# Nanobody replacements against an RWD domain-containing protein

Target, an RWD domain-containing protein from Protostomia: MACLARLKEDIRVLETAFPRVHNRFQVLTATVDELTCRFIGRNGEKFDVQANITETYPQTAPIWFSDSEDASTLGIVGELANTKPEQFNILYQTKLLIEGYADSMI

Starting nanobody: EVQLVESGGGVVQPGGSLRLSCVASRITVSNRNMAWYRQTPGNQRDWLATIVPGGIEFYADSVKGRFTVSRDNAKNTVYLQMNSLRPEDTALYYCRDITRDYWGQGTLVTVSS

A model of the two together, with the target as the first chain:
Amino acid sequence: MACLARLKEDIRVLETAFPRVHNRFQVLTATVDELTCRFIGRNGEKFDVQANITETYPQTAPIWFSDSEDASTLGIVGELANTKPEQFNILYQTKLLIEGYADSMI
Amino acid sequence: EVQLVESGGGVVQPGGSLRLSCVASRITVSNRNMAWYRQTPGNQRDWLATIVPGGIEFYADSVKGRFTVSRDNAKNTVYLQMNSLRPEDTALYYCRDITRDYWGQGTLVTVSS
């Protein structure tokens, strides 16, 4: 499977699971080299995270970052540095983000 | 050609359980993003659950906690375990190979007292 075709399919899976009207986690933008996700806290607070996706996806991990100064958001993004090659795809990466966010921001 | 055959539908009382099966041919389900949808008359198909390579599962909020997607790689089969069924779960249920955008013919689930 070509890297681009795999990425486009994985994006489709995420967009189905997390549409823009989802109440806790949303995929805001998804292109072949960039993904933006939004966490929505219990009070309606919004925390955005972004990923740069390389041409060798999923052999190389996305590079996640956030412009948010929220310490919980930055901590969750930082935990992705501990992933293994089989977890580099965006489906695994977003699941880890969602689980980390749920654990810290309930 | 890819062929997906759903089975396991039937009539069940509210609160009951059913397990749907989707047997695939000409693809290997463990290498595919495989999904379950359902459709009621006059409506578009609603996404329910997806299982991806590596075994990660995604669920629509309406079924989270009640439905479980899984697979048996030896049988090349994807399952949907449906618990705590409600009358609003009555629908035609479809298995989908997202990679090829191919659908089965569906299996009917009726939840009725």

The site combined a helical stretch of the target, from Glu9 to Ala17, with its Phe18, Leu91, Tyr92 and Lys95. Binder Asn33 and Thr99 supplied hydrogen bonds at the acidic end, while binder Trp47, Val52, Ile56, Phe58 and Ile98 made packing contacts. Numbering is sequential along each chain. All structures and binding effects here were predicted, not measured.

## 1. Positions 56, 57 and 99

I56V/E57S/T99I scored level with the starting design in silico and was not kept. Binder Val56 still lay against target Tyr92 and Lys95, and Ser57 preserved the backbone hydrogen bond to that lysine. Binder Ile99 lost threonine's hydrogen bond to target Glu9 but added packing against Arg6, possibly an even trade.

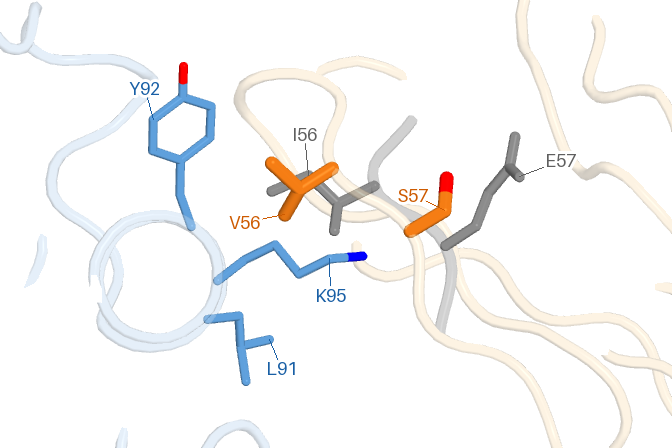
I56V/E57S beside target Leu91, Tyr92 and Lys95, with old side chains gray, new ones orange and target residues blue. The close-ups each come from a single predicted structure, whose polar contacts are dashed; a bond that most other predictions lack is treated as absent in the text.

## 2. Positions 50, 54, 57 and 58

With T50I/G54N/E57P/F58V, predicted affinity fell sharply and no reliable pose emerged. Binder Phe58 had covered target Leu14, Ala17, Phe18 and Leu91, a hydrophobic patch that valine may have been too small to fill. Proline could also have distorted the CDR2 backbone where it bonded to target Lys95.

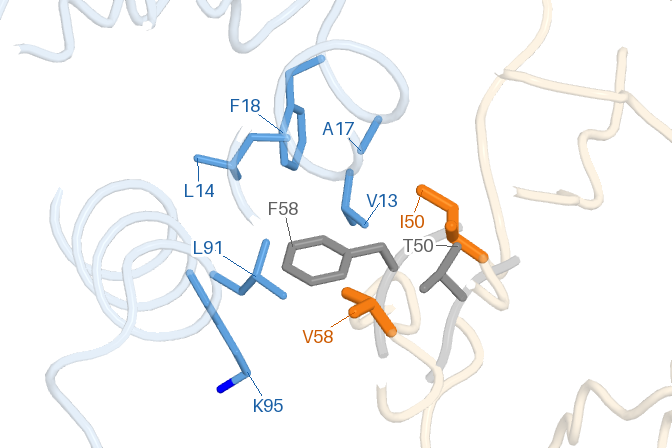
F58V/T50I near target Val13, Leu14, Ala17, Phe18 and Leu91.

## 3. Positions 52 and 98

V52T/I98L outperformed the starting design in silico and became the running best. Binder Thr52, similar in shape to valine, stayed against target Leu91. In CDR3, Leu98 only grazed target Glu9 and Val13, where isoleucine had packed. These contacts did not explain the gain.

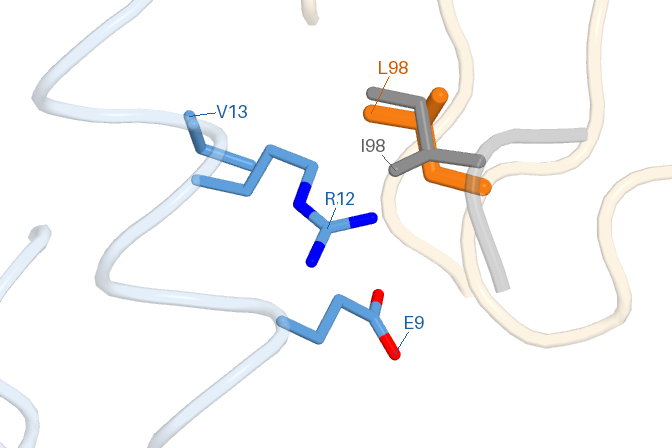
I98L beside target Glu9, Arg12 and Val13.

## 4. Positions 31, 99 and 100

N31S/T99N/R100G scored far below the running best, and its modelled position was uncertain. Binder Thr99 had hydrogen-bonded to target Glu9, whereas Asn31 and Arg100 had no consistent target contacts. Glycine may have loosened CDR3, but no replacement was tested alone.

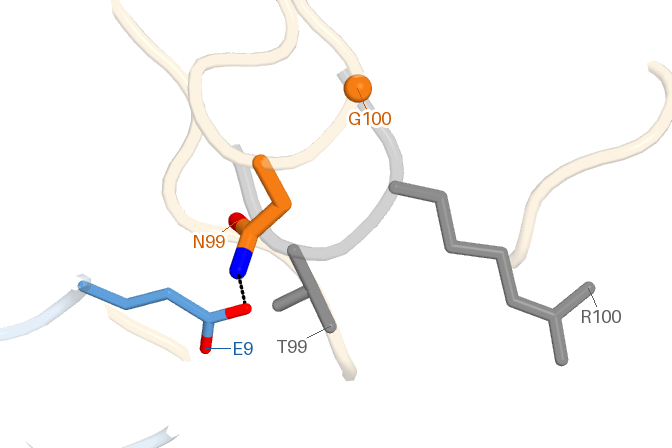
T99N/R100G near target Glu9.

## 5. Positions 52, 54, 55 and 56

The modelled interaction got much stronger with T52S/G54Y/G55D/I56L, which became the running best. Where glycine had made no lasting contact, binder Tyr54 hydrogen-bonded to target Asp10 and packed against Asp10, Asn89 and Leu91. A ring with a polar tip plausibly suited this mixed surface.

Binder Leu56 added target Leu91 to its contacts with Tyr92 and Lys95, while Ser52 only brushed Leu91 and Asp55 made no regular contact. Elsewhere, binder Asn31 gained a backbone hydrogen bond to target Arg6, and binder Asn33 lost its bond to target Glu9. The gain belonged to the four replacements together.

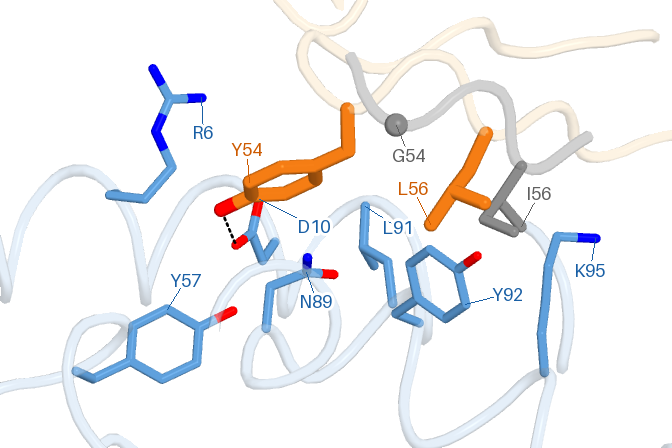
I56L/G54Y among target Arg6, Asp10, Asn89, Leu91, Tyr92 and Lys95.

## 6. Positions 32 and 52

R32N/S52V underperformed the running best badly in silico. The salt bridge from binder Arg32 to target Glu9 disappeared. Binder Val52 packed against target Val13 and Leu91, but Tyr54 lost target Asp10 and Leu56 lost target Lys95. Valine had fitted the starting loop, so it may have crowded only this bulkier CDR2.

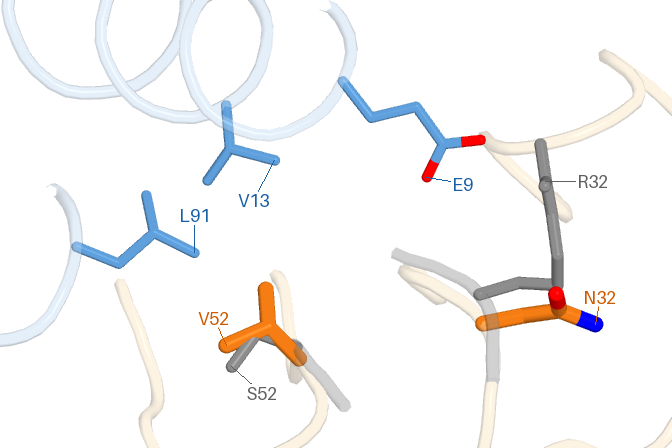
S52V/R32N near target Glu9, Val13 and Leu91.

## 7. Positions 54, 56 and 98

Predicted affinity dropped steeply with Y54R/L56I/L98N, leaving no dependable pose. Binder Arg54 could in principle pair with target Asp10, but lacked the ring that had rested on Asn89 and Leu91. Polar Asn98 replaced a binder leucine that by then packed against target Arg12 and Val13. Either change could have mattered, while Ile56 had been tolerated earlier.

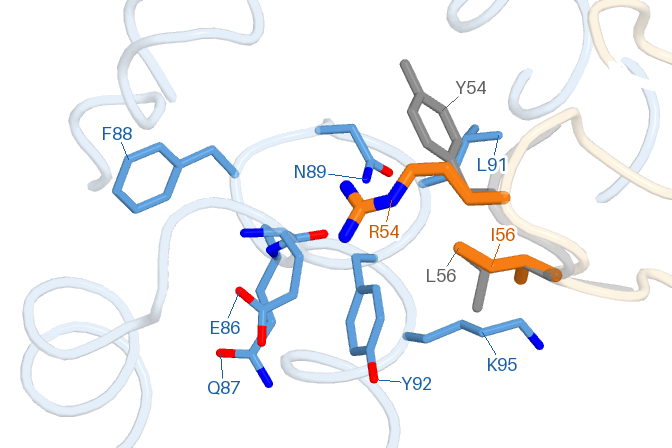
Y54R/L56I laid onto the earlier pose, near target Asn89, Leu91, Tyr92 and Lys95.

## 8. Positions 31, 54, 99 and 100

N31M/Y54G/T99N/R100G made the modelled interaction much weaker, with no settled placement. Glycine removed the binder side chain that had engaged target Asp10, Asn89 and Leu91. Earlier designs had docked with Gly54, however, so the CDR3 pair shared with variant 4 may have contributed. Whether binder Met31 kept the backbone bond to target Arg6 was unknown.

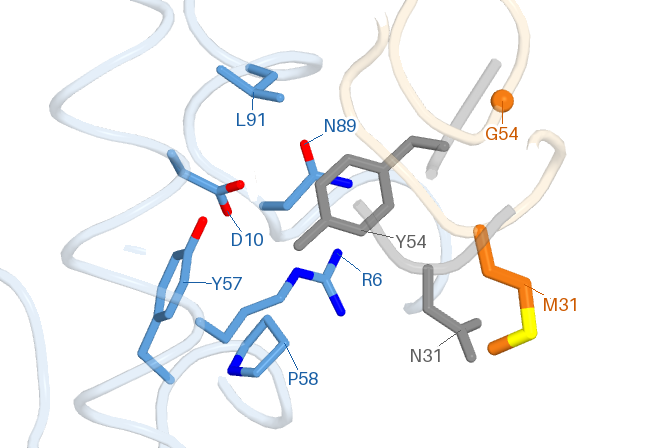
Y54G/N31M near target Arg6, Asp10, Asn89 and Leu91.

## 9. Positions 32, 53 and 99

R32D/P53V/T99N raised predicted affinity and became the running best. Binder Asn99 packed against target Glu9 as threonine had, and Val53, like proline, only skimmed target Arg6. The binder lost both the Arg32 salt bridge to target Glu9 and the Asn31 bond to target Arg6, so these contacts left the improvement unexplained. The result suggested that neither losing that bridge in variant 6 nor adding Asn99 in variants 4 and 8 was necessarily harmful.

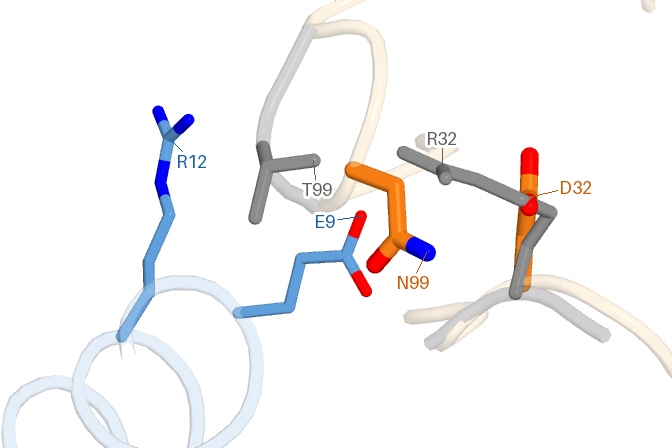
T99N/R32D near target Glu9 and Arg12.

## 10. Positions 50 and 54

T50K/Y54I scored far below the running best and could not be modelled in a trustworthy pose. Binder Thr50 had packed against target Val13, probably a poor neighbour for a long, charged lysine. Binder Ile54 remained hydrophobic but had no hydroxyl to offer target Asp10.

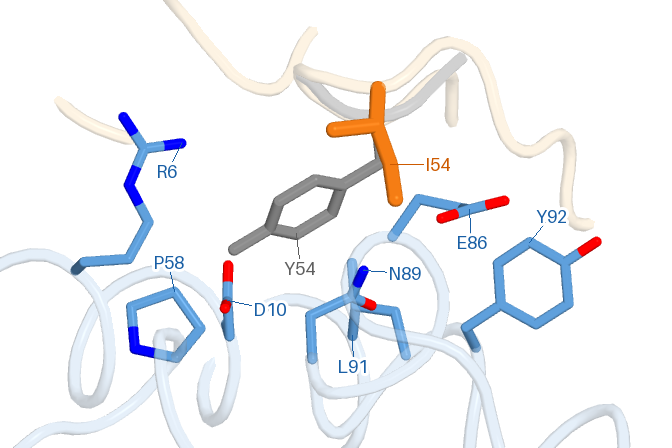
Y54I laid onto the earlier pose, near target Asp10, Asn89 and Leu91.

## 11. Positions 54 and 98

With Y54E/L98V, the modelled interaction weakened greatly. Binder Glu54 formed a salt bridge with target Arg6 but gave up tyrosine's contacts with Asp10, Asn89 and Leu91. Binder Val98 packed against target Arg12, where leucine had made a backbone hydrogen bond. The new charge pair apparently did not offset these losses.

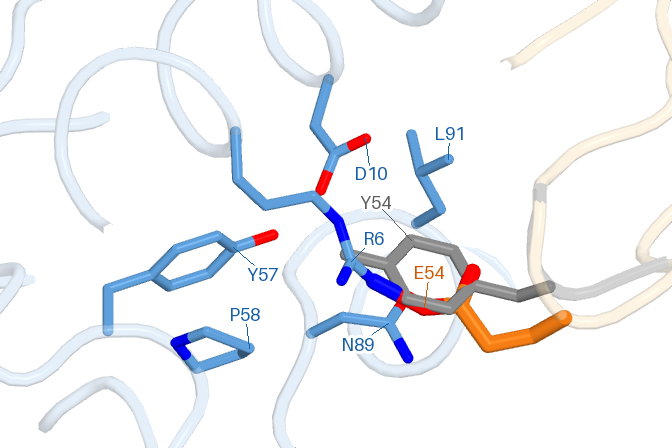
Y54E near target Arg6, Asp10, Asn89 and Leu91.

## 12. Positions 50, 54, 58 and 98

T50G/Y54L/F58Y/L98N underperformed heavily in silico, yielding no credible pose. Binder Gly50 had no side chain for target Val13, and Leu54 no hydroxyl for target Asp10. Binder Tyr58 added a polar group to a ring that had sat against target Val13, Ala17, Phe18, Leu91 and Lys95. With Asn98 also present, the causes could not be separated.

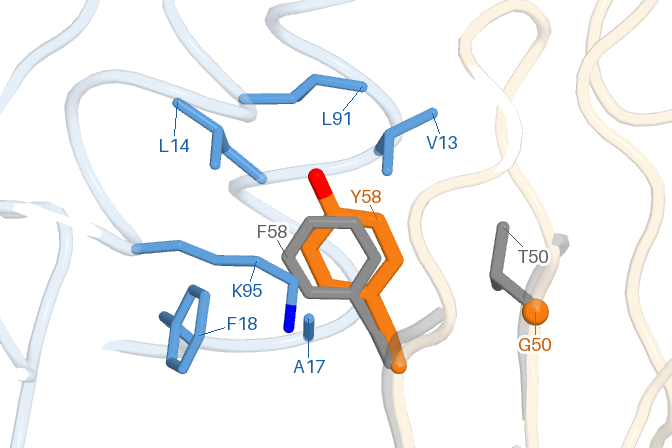
F58Y/T50G laid onto the earlier pose, near target Val13, Ala17, Phe18 and Leu91.

## 13. Positions 54, 56, 98 and 99

Predicted affinity fell a long way with Y54K/L56F/L98Q/N99D, and the binder's placement became unreliable. Besides removing Tyr54, this variant enlarged the binder side chain facing target Leu91, Tyr92 and Lys95 and made binder position 98 polar. Binder Asp99 may also have been repelled by target Glu9.

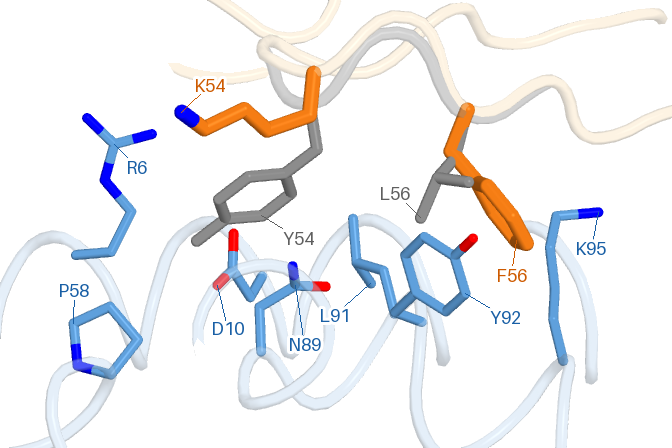
Y54K/L56F laid onto the earlier pose, near target Asp10, Leu91, Tyr92 and Lys95.

## 14. Positions 31, 54, 56 and 99

N31M/Y54G/L56I/N99S scored well below the running best, a large computed loss with no firm pose. Binder Asn31 no longer had a stable contact to lose, and Ser99 shortened the side chain beside target Glu9. Reverting binder positions 54 and 56 probably undid the packing around target Asn89 and Leu91 gained in variant 5.

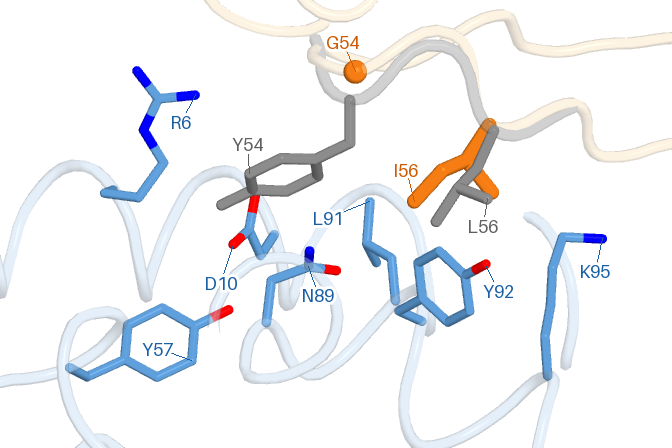
L56I/Y54G laid onto the earlier pose, near target Asp10, Asn89, Leu91 and Tyr92.

## 15. Positions 99 and 101

N99I/D101E greatly weakened the modelled interaction, and the pose moved. Binder Ile99 still packed against target Glu9, but Glu101 lost the salt bridge that aspartate had made with target Arg12. Since variant 1 had tolerated Ile99, the longer acid was the likelier cause, suggesting that reach mattered as well as charge.

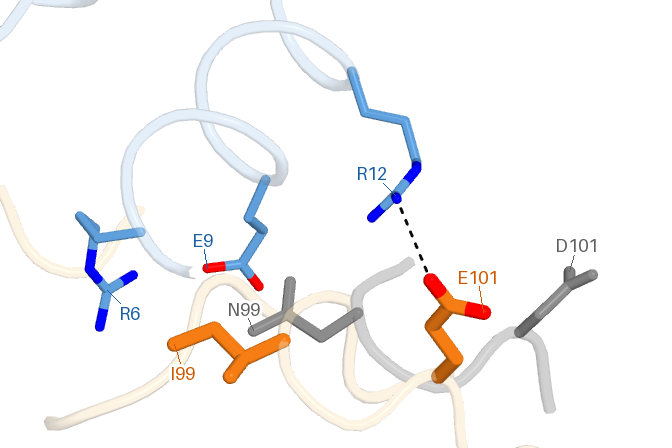
N99I/D101E near target Arg6, Glu9 and Arg12.

## 16. Positions 52, 53, 98 and 99

S52I/V53P/L98N/N99G lowered predicted affinity sharply and gave no convincing pose. Branched Ile52 may have crowded the binder's CDR2 near target Leu91, as proposed for valine in variant 6, whereas Pro53 had been acceptable before. Binder Asn98 and Gly99 may have unsettled CDR3 where it met target Arg12 and Glu9.

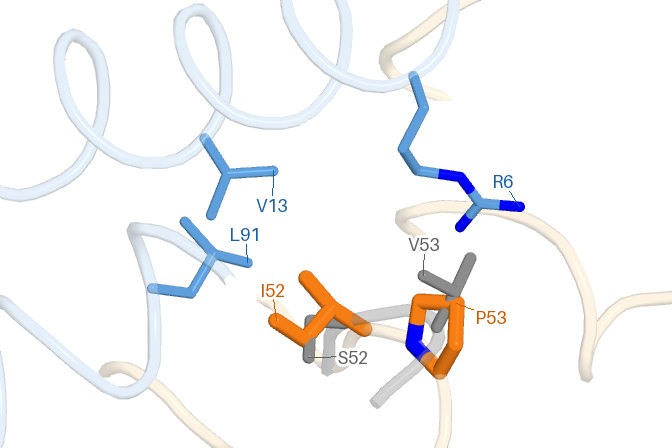
S52I/V53P laid onto the earlier pose, near target Arg6, Val13 and Leu91.

## The best design and the target's preferences

Variant 9 was the best overall, carrying R32D/V52S/P53V/G54Y/G55D/I56L/I98L/T99N relative to the start. It far outperformed the starting design in silico, and its interface was predicted with confidence.

Final sequence: EVQLVESGGGVVQPGGSLRLSCVASRITVSNDNMAWYRQTPGNQRDWLATISVYDLEFYADSVKGRFTVSRDNAKNTVYLQMNSLRPEDTALYYCRDLNRDYWGQGTLVTVSS

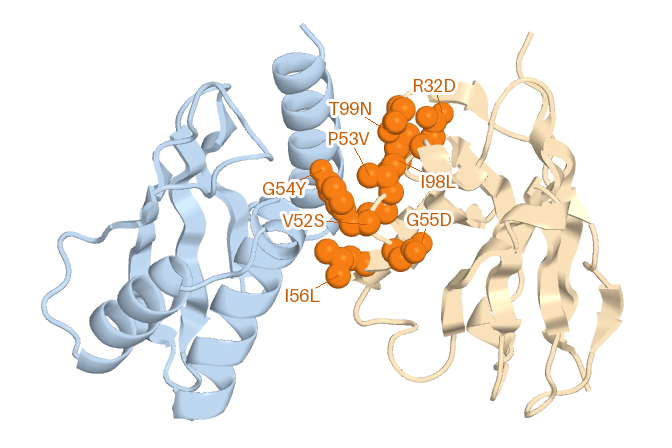
The final complex, with the target pale blue, the binder pale orange and side chains differing from the start as orange spheres.

The predictions favored a CDR2 that covered the surface around target Leu91. Binder Tyr54 combined packing there with a hydrogen bond to target Asp10, Leu56 lay against target Tyr92 and Lys95, and Phe58 covered target Val13, Ala17 and Phe18. Binder position 57 bonded to target Lys95 through its backbone and accepted glutamate or serine. Binder Asn33 and Thr50 against target Val13, and framework Trp47 against target Thr16 and Ala17, extended the interface.

In CDR3, the predictions favored Leu98 and the short acid Asp101 beside target Arg12, with a neutral residue at binder position 99 against target Glu9. They disfavored replacing binder Tyr54, Phe58 or Thr50, enlarging Ser52 once Tyr54 was present, making position 98 polar, putting glycine at 100 or lengthening Asp101. Each of these was tested only alongside other replacements, so the individual preferences remained inferences.